# Reshaping a nanobody against a DinB family protein

A tryptophan sits beside an aspartate on a largely helical face of the target, a DinB family protein from Phycisphaerae. The binder modelled against this face was a nanobody (VHH). All structures and binding outcomes described here were computed, and none was measured.

Target sequence: MVDLTTVRTLLVHNDWANGELLRCAAPLPAAPLDRPIDMGVGSLRRTLLHIYNGEHVWLQRWRRQSETPWPSEDELVAMADLSSRFTRQYQERDAFLATLTPADVARAQVYRDSKGGLFTATLGDMLLQALHHSAHHRAQAVNMLRQVGAEAPELDYMVRVRRPVAT

Starting nanobody: QVQLVETGGGLVQAGGSLRLSCAASGNISSILTMGWFRQAPGKQRELVAAITYFGVTFYADSVKGRFTISRDNTKGSVYLQMNSLKPEDTAVYYCAAGRILTLLTGYDYWGRGTQVTVSS

Here is the predicted structure of the unmutated complex.
Amino acid sequence: MVDLTTVRTLLVHNDWANGELLRCAAPLPAAPLDRPIDMGVGSLRRTLLHIYNGEHVWLQRWRRQSETPWPSEDELVAMADLSSRFTRQYQERDAFLATLTPADVARAQVYRDSKGGLFTATLGDMLLQALHHSAHHRAQAVNMLRQVGAEAPELDYMVRVRRPVAT
Amino acid sequence: QVQLVETGGGLVQAGGSLRLSCAASGNISSILTMGWFRQAPGKQRELVAAITYFGVTFYADSVKGRFTISRDNTKGSVYLQMNSLKPEDTAVYYCAAGRILTLLTGYDYWGRGTQVTVSS
């Protein structure tokens, strides 16, 4: 059974991790952002936009608005503009989550994928999918940051939540 | 571990201006969002203005057009230019900071506040 308290805890980490990637990408000029890398969707800029697009599309699917097409990742989005999209989407996502009960999370619902196929899954599994999808692509983004010689953040869960013991 | 210190509060006549400053110390590279909250006596604390590392801003409707938020990411400083002040703006103003690119929530660090008093 997927638990909303746990999902919310994971989303706090998710949003922090996305923010760290954007902070590290922010000083980069176009050349390293768009450098072709044979991994995932092919460049750092495309990967960061892909993380946003995945979170956007899955939010619409959670809301039973699954006719939303997967947006192109060919857009040369500015990091400031991408950050604005994330900021607005977090508000939208959190407002939606505030309406949910445990019964809602356990309920099966239908969504249409980007190829037009119809599928059924619990809302709980669809919440987990968005988290998993972003974590997968964040690992690729960290690797791409290293390959272009940029600062790469530490995205371990414990990095956000642990506190040093005073000595 | 971030510490926030506000300065620039005080007494001003209605129609006047003040500029609040907030200096962060400690791990300032972790701060992605900074904001100003205010609390008048007997009222709940409210968000006045916020700004992300990337310059995305929020303003409460009551201050829109009169207040301007800005930040210096290198210094970890945030500023609130308050123009056309009204007696209704009288409150303790708190600097706040968070590690997430949200404007309305996610504030982990708080200053002790600075008093702004606008006389009629």

Residues are numbered sequentially along each chain, not by an antibody scheme. At the start, the binder's CDR1 lay against target Gly19 and Arg23, and CDR2 reached a patch around Leu22 and Ala80. CDR3 touched Asp15, Trp16, Thr87, Tyr90 and Arg160. Each design was built on, and compared with, the best one so far, called the incumbent.

## Ser29→Thr

Ser29→Thr in CDR1 left predicted binding essentially unchanged. The serine had only grazed target Arg23. The threonine gained a backbone hydrogen bond to it, while binder Tyr53 lost its packing against the same arginine, so the two changes may have cancelled. The starting design remained the incumbent.

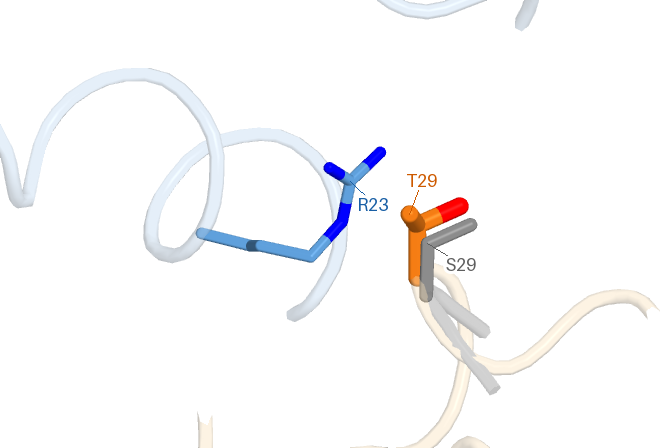
Ser29→Thr beside target Arg23, with the old side chain in gray, the new one in orange and target residues in blue. The close-ups each come from a single predicted structure, whose polar contacts are dashed; the description keeps to bonds found in a majority of the models.

## Ser29→Lys/Thr102→Arg

The Ser29→Lys/Thr102→Arg variant was predicted to bind far more strongly than the incumbent. Lys29 formed a salt bridge with target Glu151 and packed against Arg23 despite their shared positive charge, while binder Tyr53 lost contact with Arg23.

In CDR3, Thr102 had simply rested on target Tyr90. Arg102 kept that contact, added Val12, hydrogen-bonded to the Leu11 backbone and formed salt bridges with Asp15 and Asp94, although it lay near the positive Arg93. Arginine plausibly suits this spot because its long stem can lie against nonpolar groups while its tip reaches carboxylates. This design could not divide the credit between the substitutions, and both were carried forward.

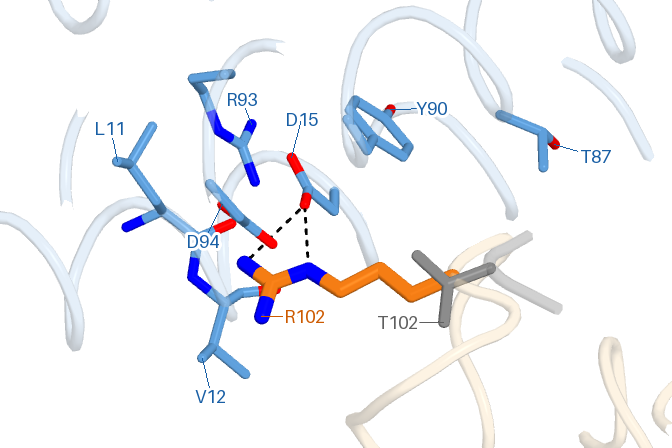
Thr102→Arg among target Leu11, Val12, Asp15, Tyr90, Arg93 and Asp94.

## Ile100→Thr

The predicted effect of Ile100→Thr in CDR3 was positive. Both side chains packed against target Asp15 and Trp16, and binder Leu101 gained a contact with target Ser83. The contacts explain little here, though a smaller, more polar branched residue may sit more comfortably beside an aspartate. Thr100 joined Lys29 and Arg102 in the new incumbent.

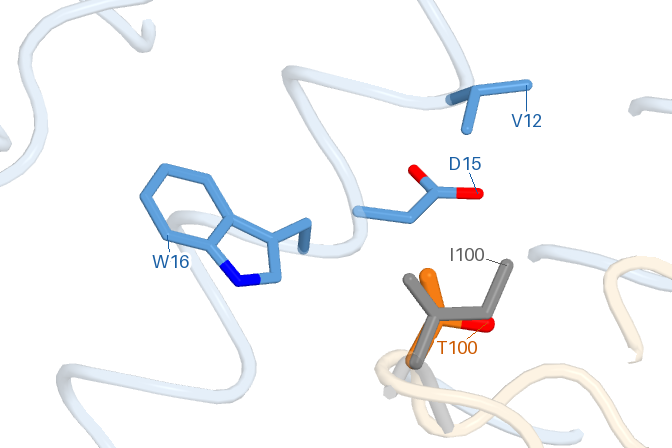
Ile100→Thr beside target Val12, Asp15 and Trp16.

## Arg99→Glu

With Arg99→Glu in CDR3, predicted affinity was neither raised nor lowered appreciably. Arg99 had packed against target Arg160 and hydrogen-bonded to its backbone, at the price of bringing like charges together. Glu99 replaced those contacts with a salt bridge to Arg160, and binder Asp108 formed one too. Better charge pairing apparently only made up for what was lost, and Arg99 stayed.

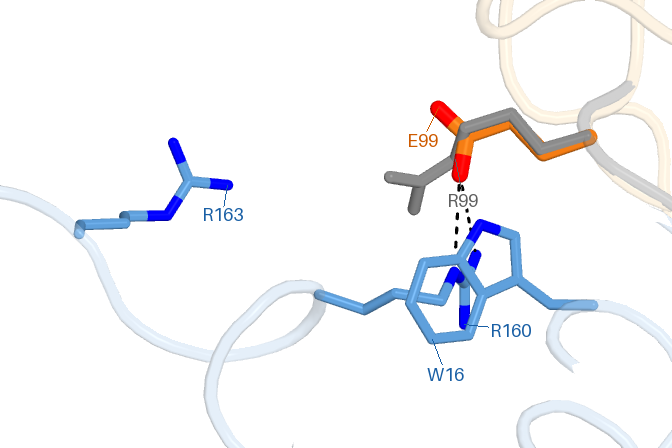
Arg99→Glu near target Trp16, Arg160 and Arg163.

## Leu32→Val

Leu32→Val in CDR1 weakened predicted binding. The leucine had lain against target Gly19 and Arg23, whereas valine made no lasting contact with the target. Glycine leaves a hollow on a helix surface, and valine was probably too short to reach into it. A new contact between binder Leu101 and target Tyr90 did not compensate, so Leu32 was kept.

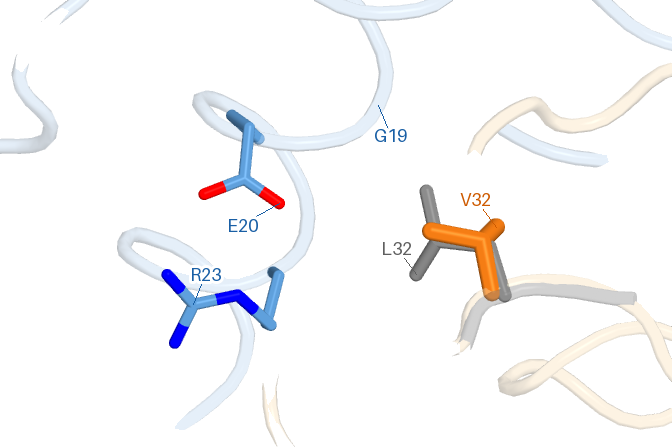
Leu32→Val facing target Gly19, Glu20 and Arg23.

## Arg99→Lys/Thr100→Ala

When Arg99→Lys/Thr100→Ala was made, predicted binding went down. Lys99 gave up target Arg160 and settled against Trp16, while Ala100 kept Asp15 but no longer reached Trp16. Binder Arg102 also lost its hold on the target's Leu11 backbone and Tyr90. The pair seems to have disturbed how CDR3 sat, but neither substitution could be blamed alone, and neither was kept.

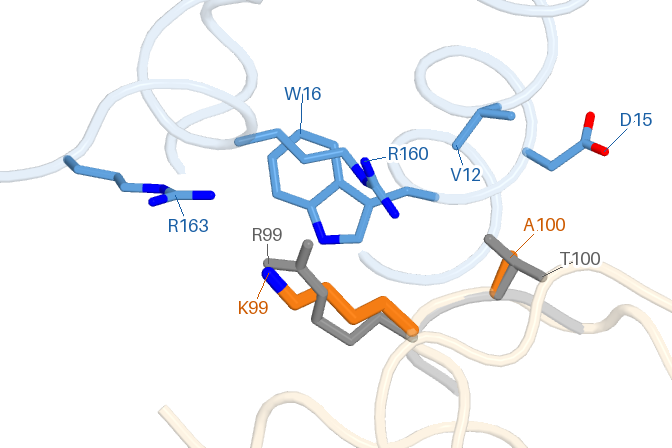
Arg99→Lys/Thr100→Ala near target Asp15, Trp16 and Arg160.

## Phe54→His/Arg102→Tyr

The Phe54→His/Arg102→Tyr variant lost a great deal of predicted strength against the incumbent. Phe54 in CDR2 had covered target Leu22, Ala26, Ala80 and Ser83, and Arg102 had paired with Asp15. The variant could not be placed reliably on the target, so its contacts are unknown. Making one site more polar while removing the charge at the other may have loosened both footholds. The incumbent stood.

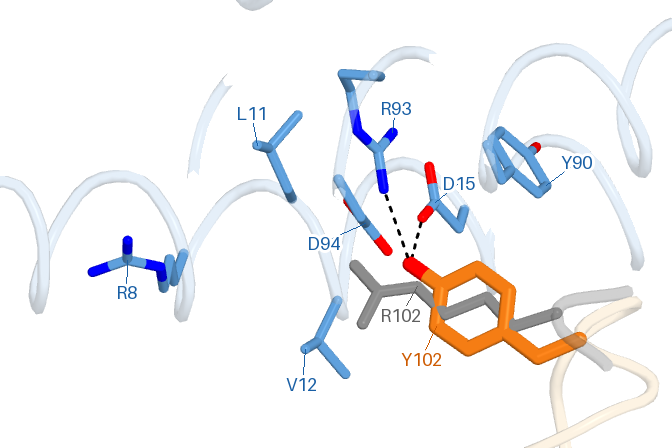
Arg102→Tyr with target Leu11, Val12, Asp15, Tyr90 and Asp94.

## Arg102→Gly

The effect of Arg102→Gly on predicted binding was negative. Glycine only brushed target Tyr90, giving up the Asp15 salt bridge, the hydrogen bond to the Leu11 backbone and the packing on Val12. Because it was made alone, this substitution showed that Arg102 mattered in the model, although glycine may also have made the loop more flexible. Arg102 was retained.

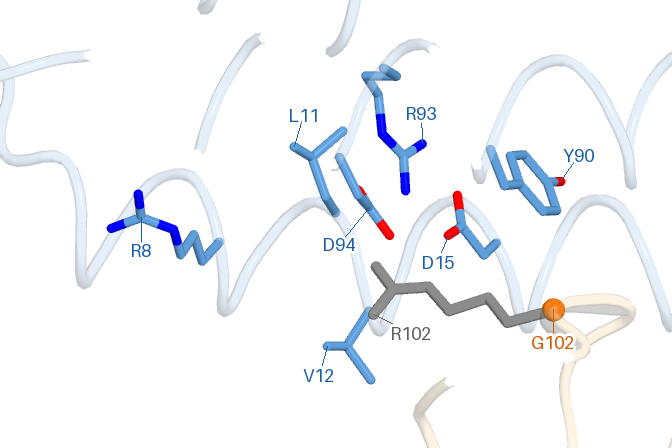
Arg102→Gly with target Leu11, Val12, Asp15 and Tyr90.

## Leu104→His

With Leu104→His in CDR3, modelled affinity stayed about level. Leucine had scarcely touched target Gln91. Histidine packed against it, and binder Lys29 gained a backbone hydrogen bond to target Arg23. Contact with a flexible polar side chain at the rim of the interface was probably worth little, and the substitution was not kept.

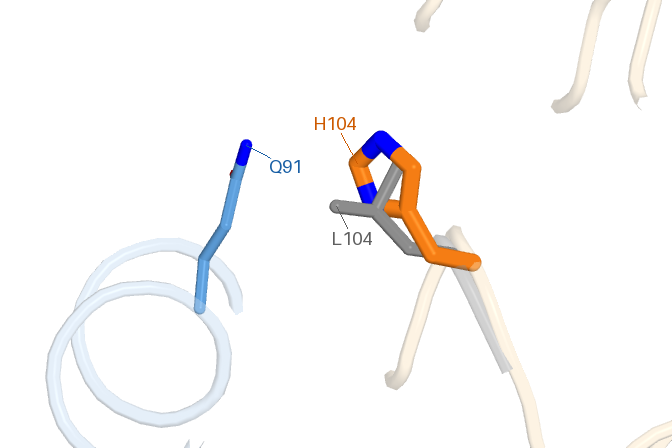
Leu104→His next to target Gln91.

## Lys29→Arg

Lys29→Arg made no clear difference to predicted binding. Both residues formed a salt bridge with target Glu151 while lying close to the positive Arg23. Either long, basic side chain seemed able to do this job, so Lys29 remained.

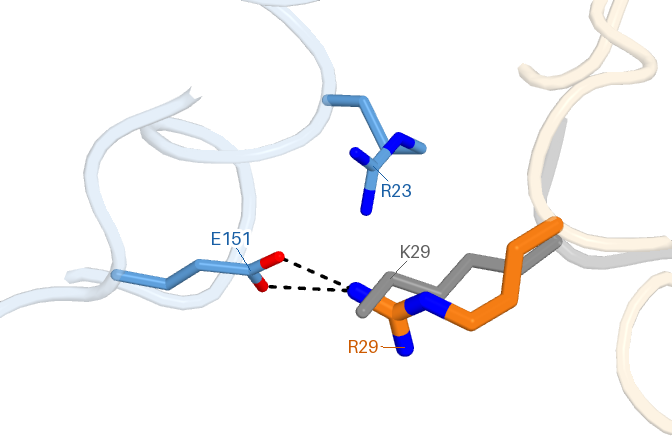
Lys29→Arg near target Arg23 and Glu151.

## Leu104→Glu

When Leu104→Glu was made, predicted binding stayed put. Glutamate turned the leucine's glancing contact with target Gln91 into a hydrogen bond. Such a bond may gain little where water could satisfy both partners equally well. The incumbent was unchanged.

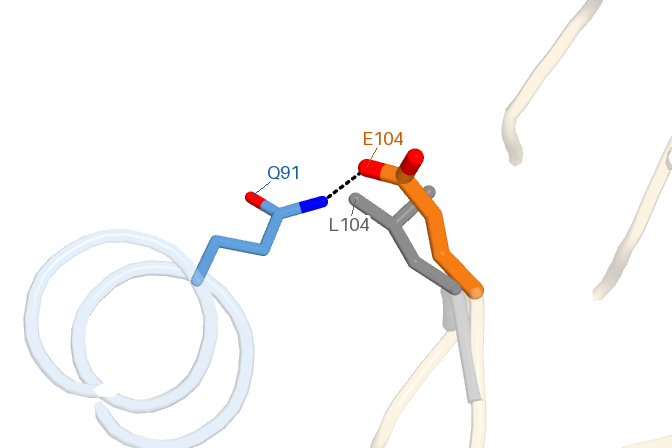
Leu104→Glu next to target Gln91.

## Phe54→Glu/Leu104→Tyr

The Phe54→Glu/Leu104→Tyr variant was predicted to bind more weakly than the incumbent. Glu54 lost target Leu22 and Ala26 and only skimmed Ala80 and Ser83. Tyr104 packed against target Gln91 and hydrogen-bonded to it, and binder Leu101 gained Tyr90. A carboxylate is a poor match for a mostly nonpolar patch, making position 54 the likelier cause, though it was not isolated. Both substitutions were dropped.

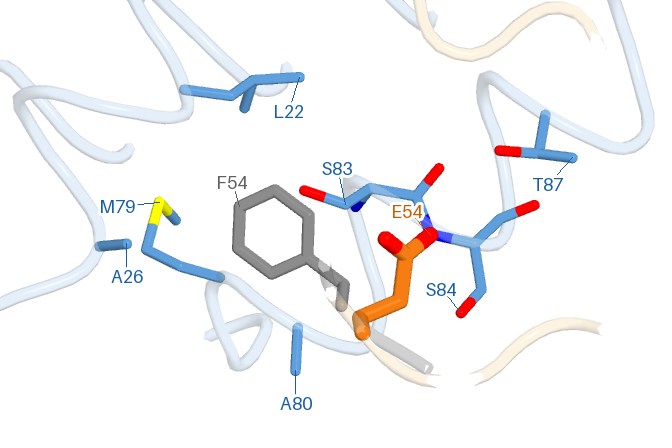
Phe54→Glu facing target Leu22, Ala26, Ala80 and Ser83.

## Phe54→Asn/Arg102→Thr

The predicted effect of Phe54→Asn/Arg102→Thr was unfavorable. Asn54 exchanged the ring's packing for hydrogen bonds to target Ser84 and the Ala80 backbone, and Thr102 kept only Tyr90. Binder Tyr53 gained packing and a hydrogen bond with target Ser83, and Leu101 reached Tyr90. However, Leu32 lost target Arg23, and Arg99 lost its bond to the Arg160 backbone. The new contacts apparently could not replace those lost, and the incumbent stayed.

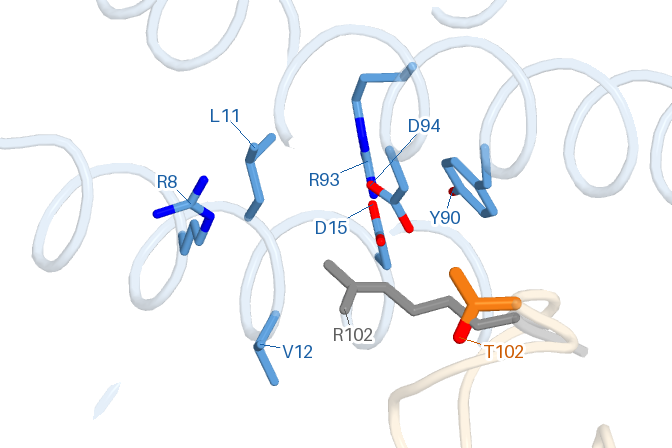
Arg102→Thr with target Leu11, Val12, Asp15 and Tyr90.

## Arg102→Gln/Leu103→Tyr

With Arg102→Gln/Leu103→Tyr, predicted affinity was lowered. Gln102 hydrogen-bonded to target Gln91 and Asp94 in place of the arginine's contacts with Leu11, Val12, Asp15 and Tyr90. Tyr103 kept the leucine's packing on target Thr87 and added Gln91. Binder Leu101 gained Tyr90 but lost its backbone hydrogen bond to Thr87, and Leu32 lost Arg23. The result fitted a need for arginine at 102, although the bulkier Tyr103 may have contributed. Neither substitution was kept.

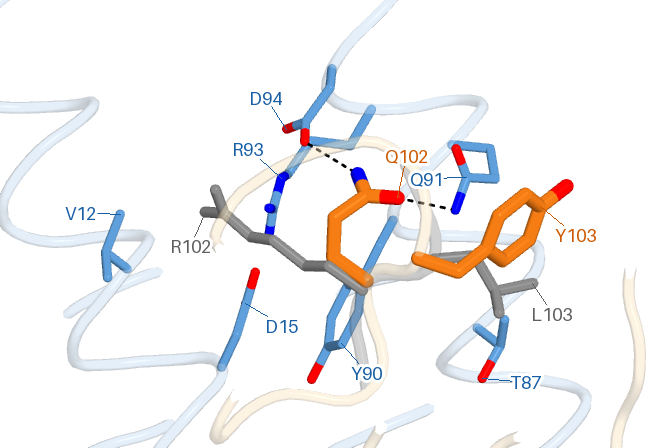
Arg102→Gln/Leu103→Tyr near target Asp15, Thr87, Tyr90, Gln91 and Asp94.

## Leu104→Gln

Leu104→Gln left predicted binding much as it was. Like leucine, glutamine made only marginal contact with target Gln91, again suggesting a position at the edge of the interface. Leu104 remained.

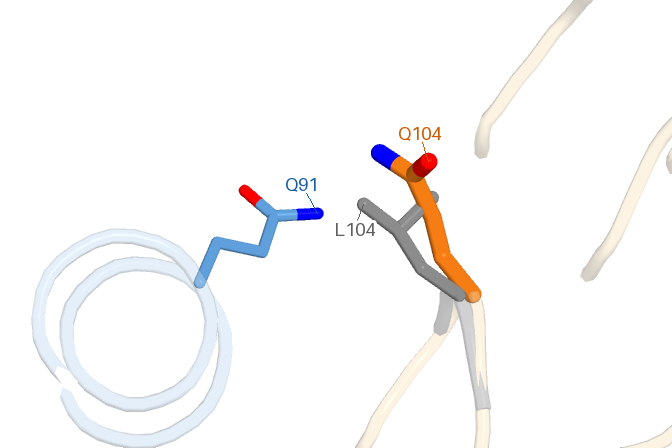
Leu104→Gln next to target Gln91.

## The resulting design

The best design overall carried Ser29→Lys/Ile100→Thr/Thr102→Arg. It was predicted to bind far better than the starting nanobody, and its interface was modelled with confidence.

Final nanobody: QVQLVETGGGLVQAGGSLRLSCAASGNIKSILTMGWFRQAPGKQRELVAAITYFGVTFYADSVKGRFTISRDNTKGSVYLQMNSLKPEDTAVYYCAAGRTLRLLTGYDYWGRGTQVTVSS

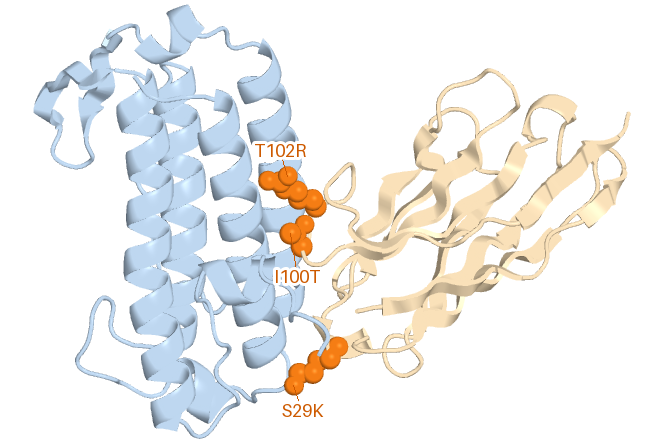
The final complex, with the target in pale blue, the binder in pale orange and the side chains that differ from the start as orange spheres.

## What this target wants from a binder

The predictions favored arginine at binder position 102, reaching target Asp15 and the Leu11 backbone while packing on Val12 and Tyr90. Every design that replaced it fared worse, though only glycine was tried alone. Nearby, threonine was preferred to isoleucine at 100, against target Asp15 and Trp16, and Leu101 and Leu103 held the loop against Thr87.

The predictions also favored nonpolar side chains with enough reach: Leu32 over target Gly19 and Arg23, and probably Phe54 over Leu22, Ala26 and Ala80. Shortening the former was predicted to weaken binding, as were polar replacements of the latter, though these always came with another substitution.

Lysine and arginine served equally at 29, opposite target Glu151, but the value of that salt bridge was never isolated. Position 99 accepted arginine or glutamate, and 104 accepted leucine, histidine, glutamate or glutamine. In these models, extra polar contacts at the rim bought little, and the changes to avoid were those that gave up Arg102 or the nonpolar packing.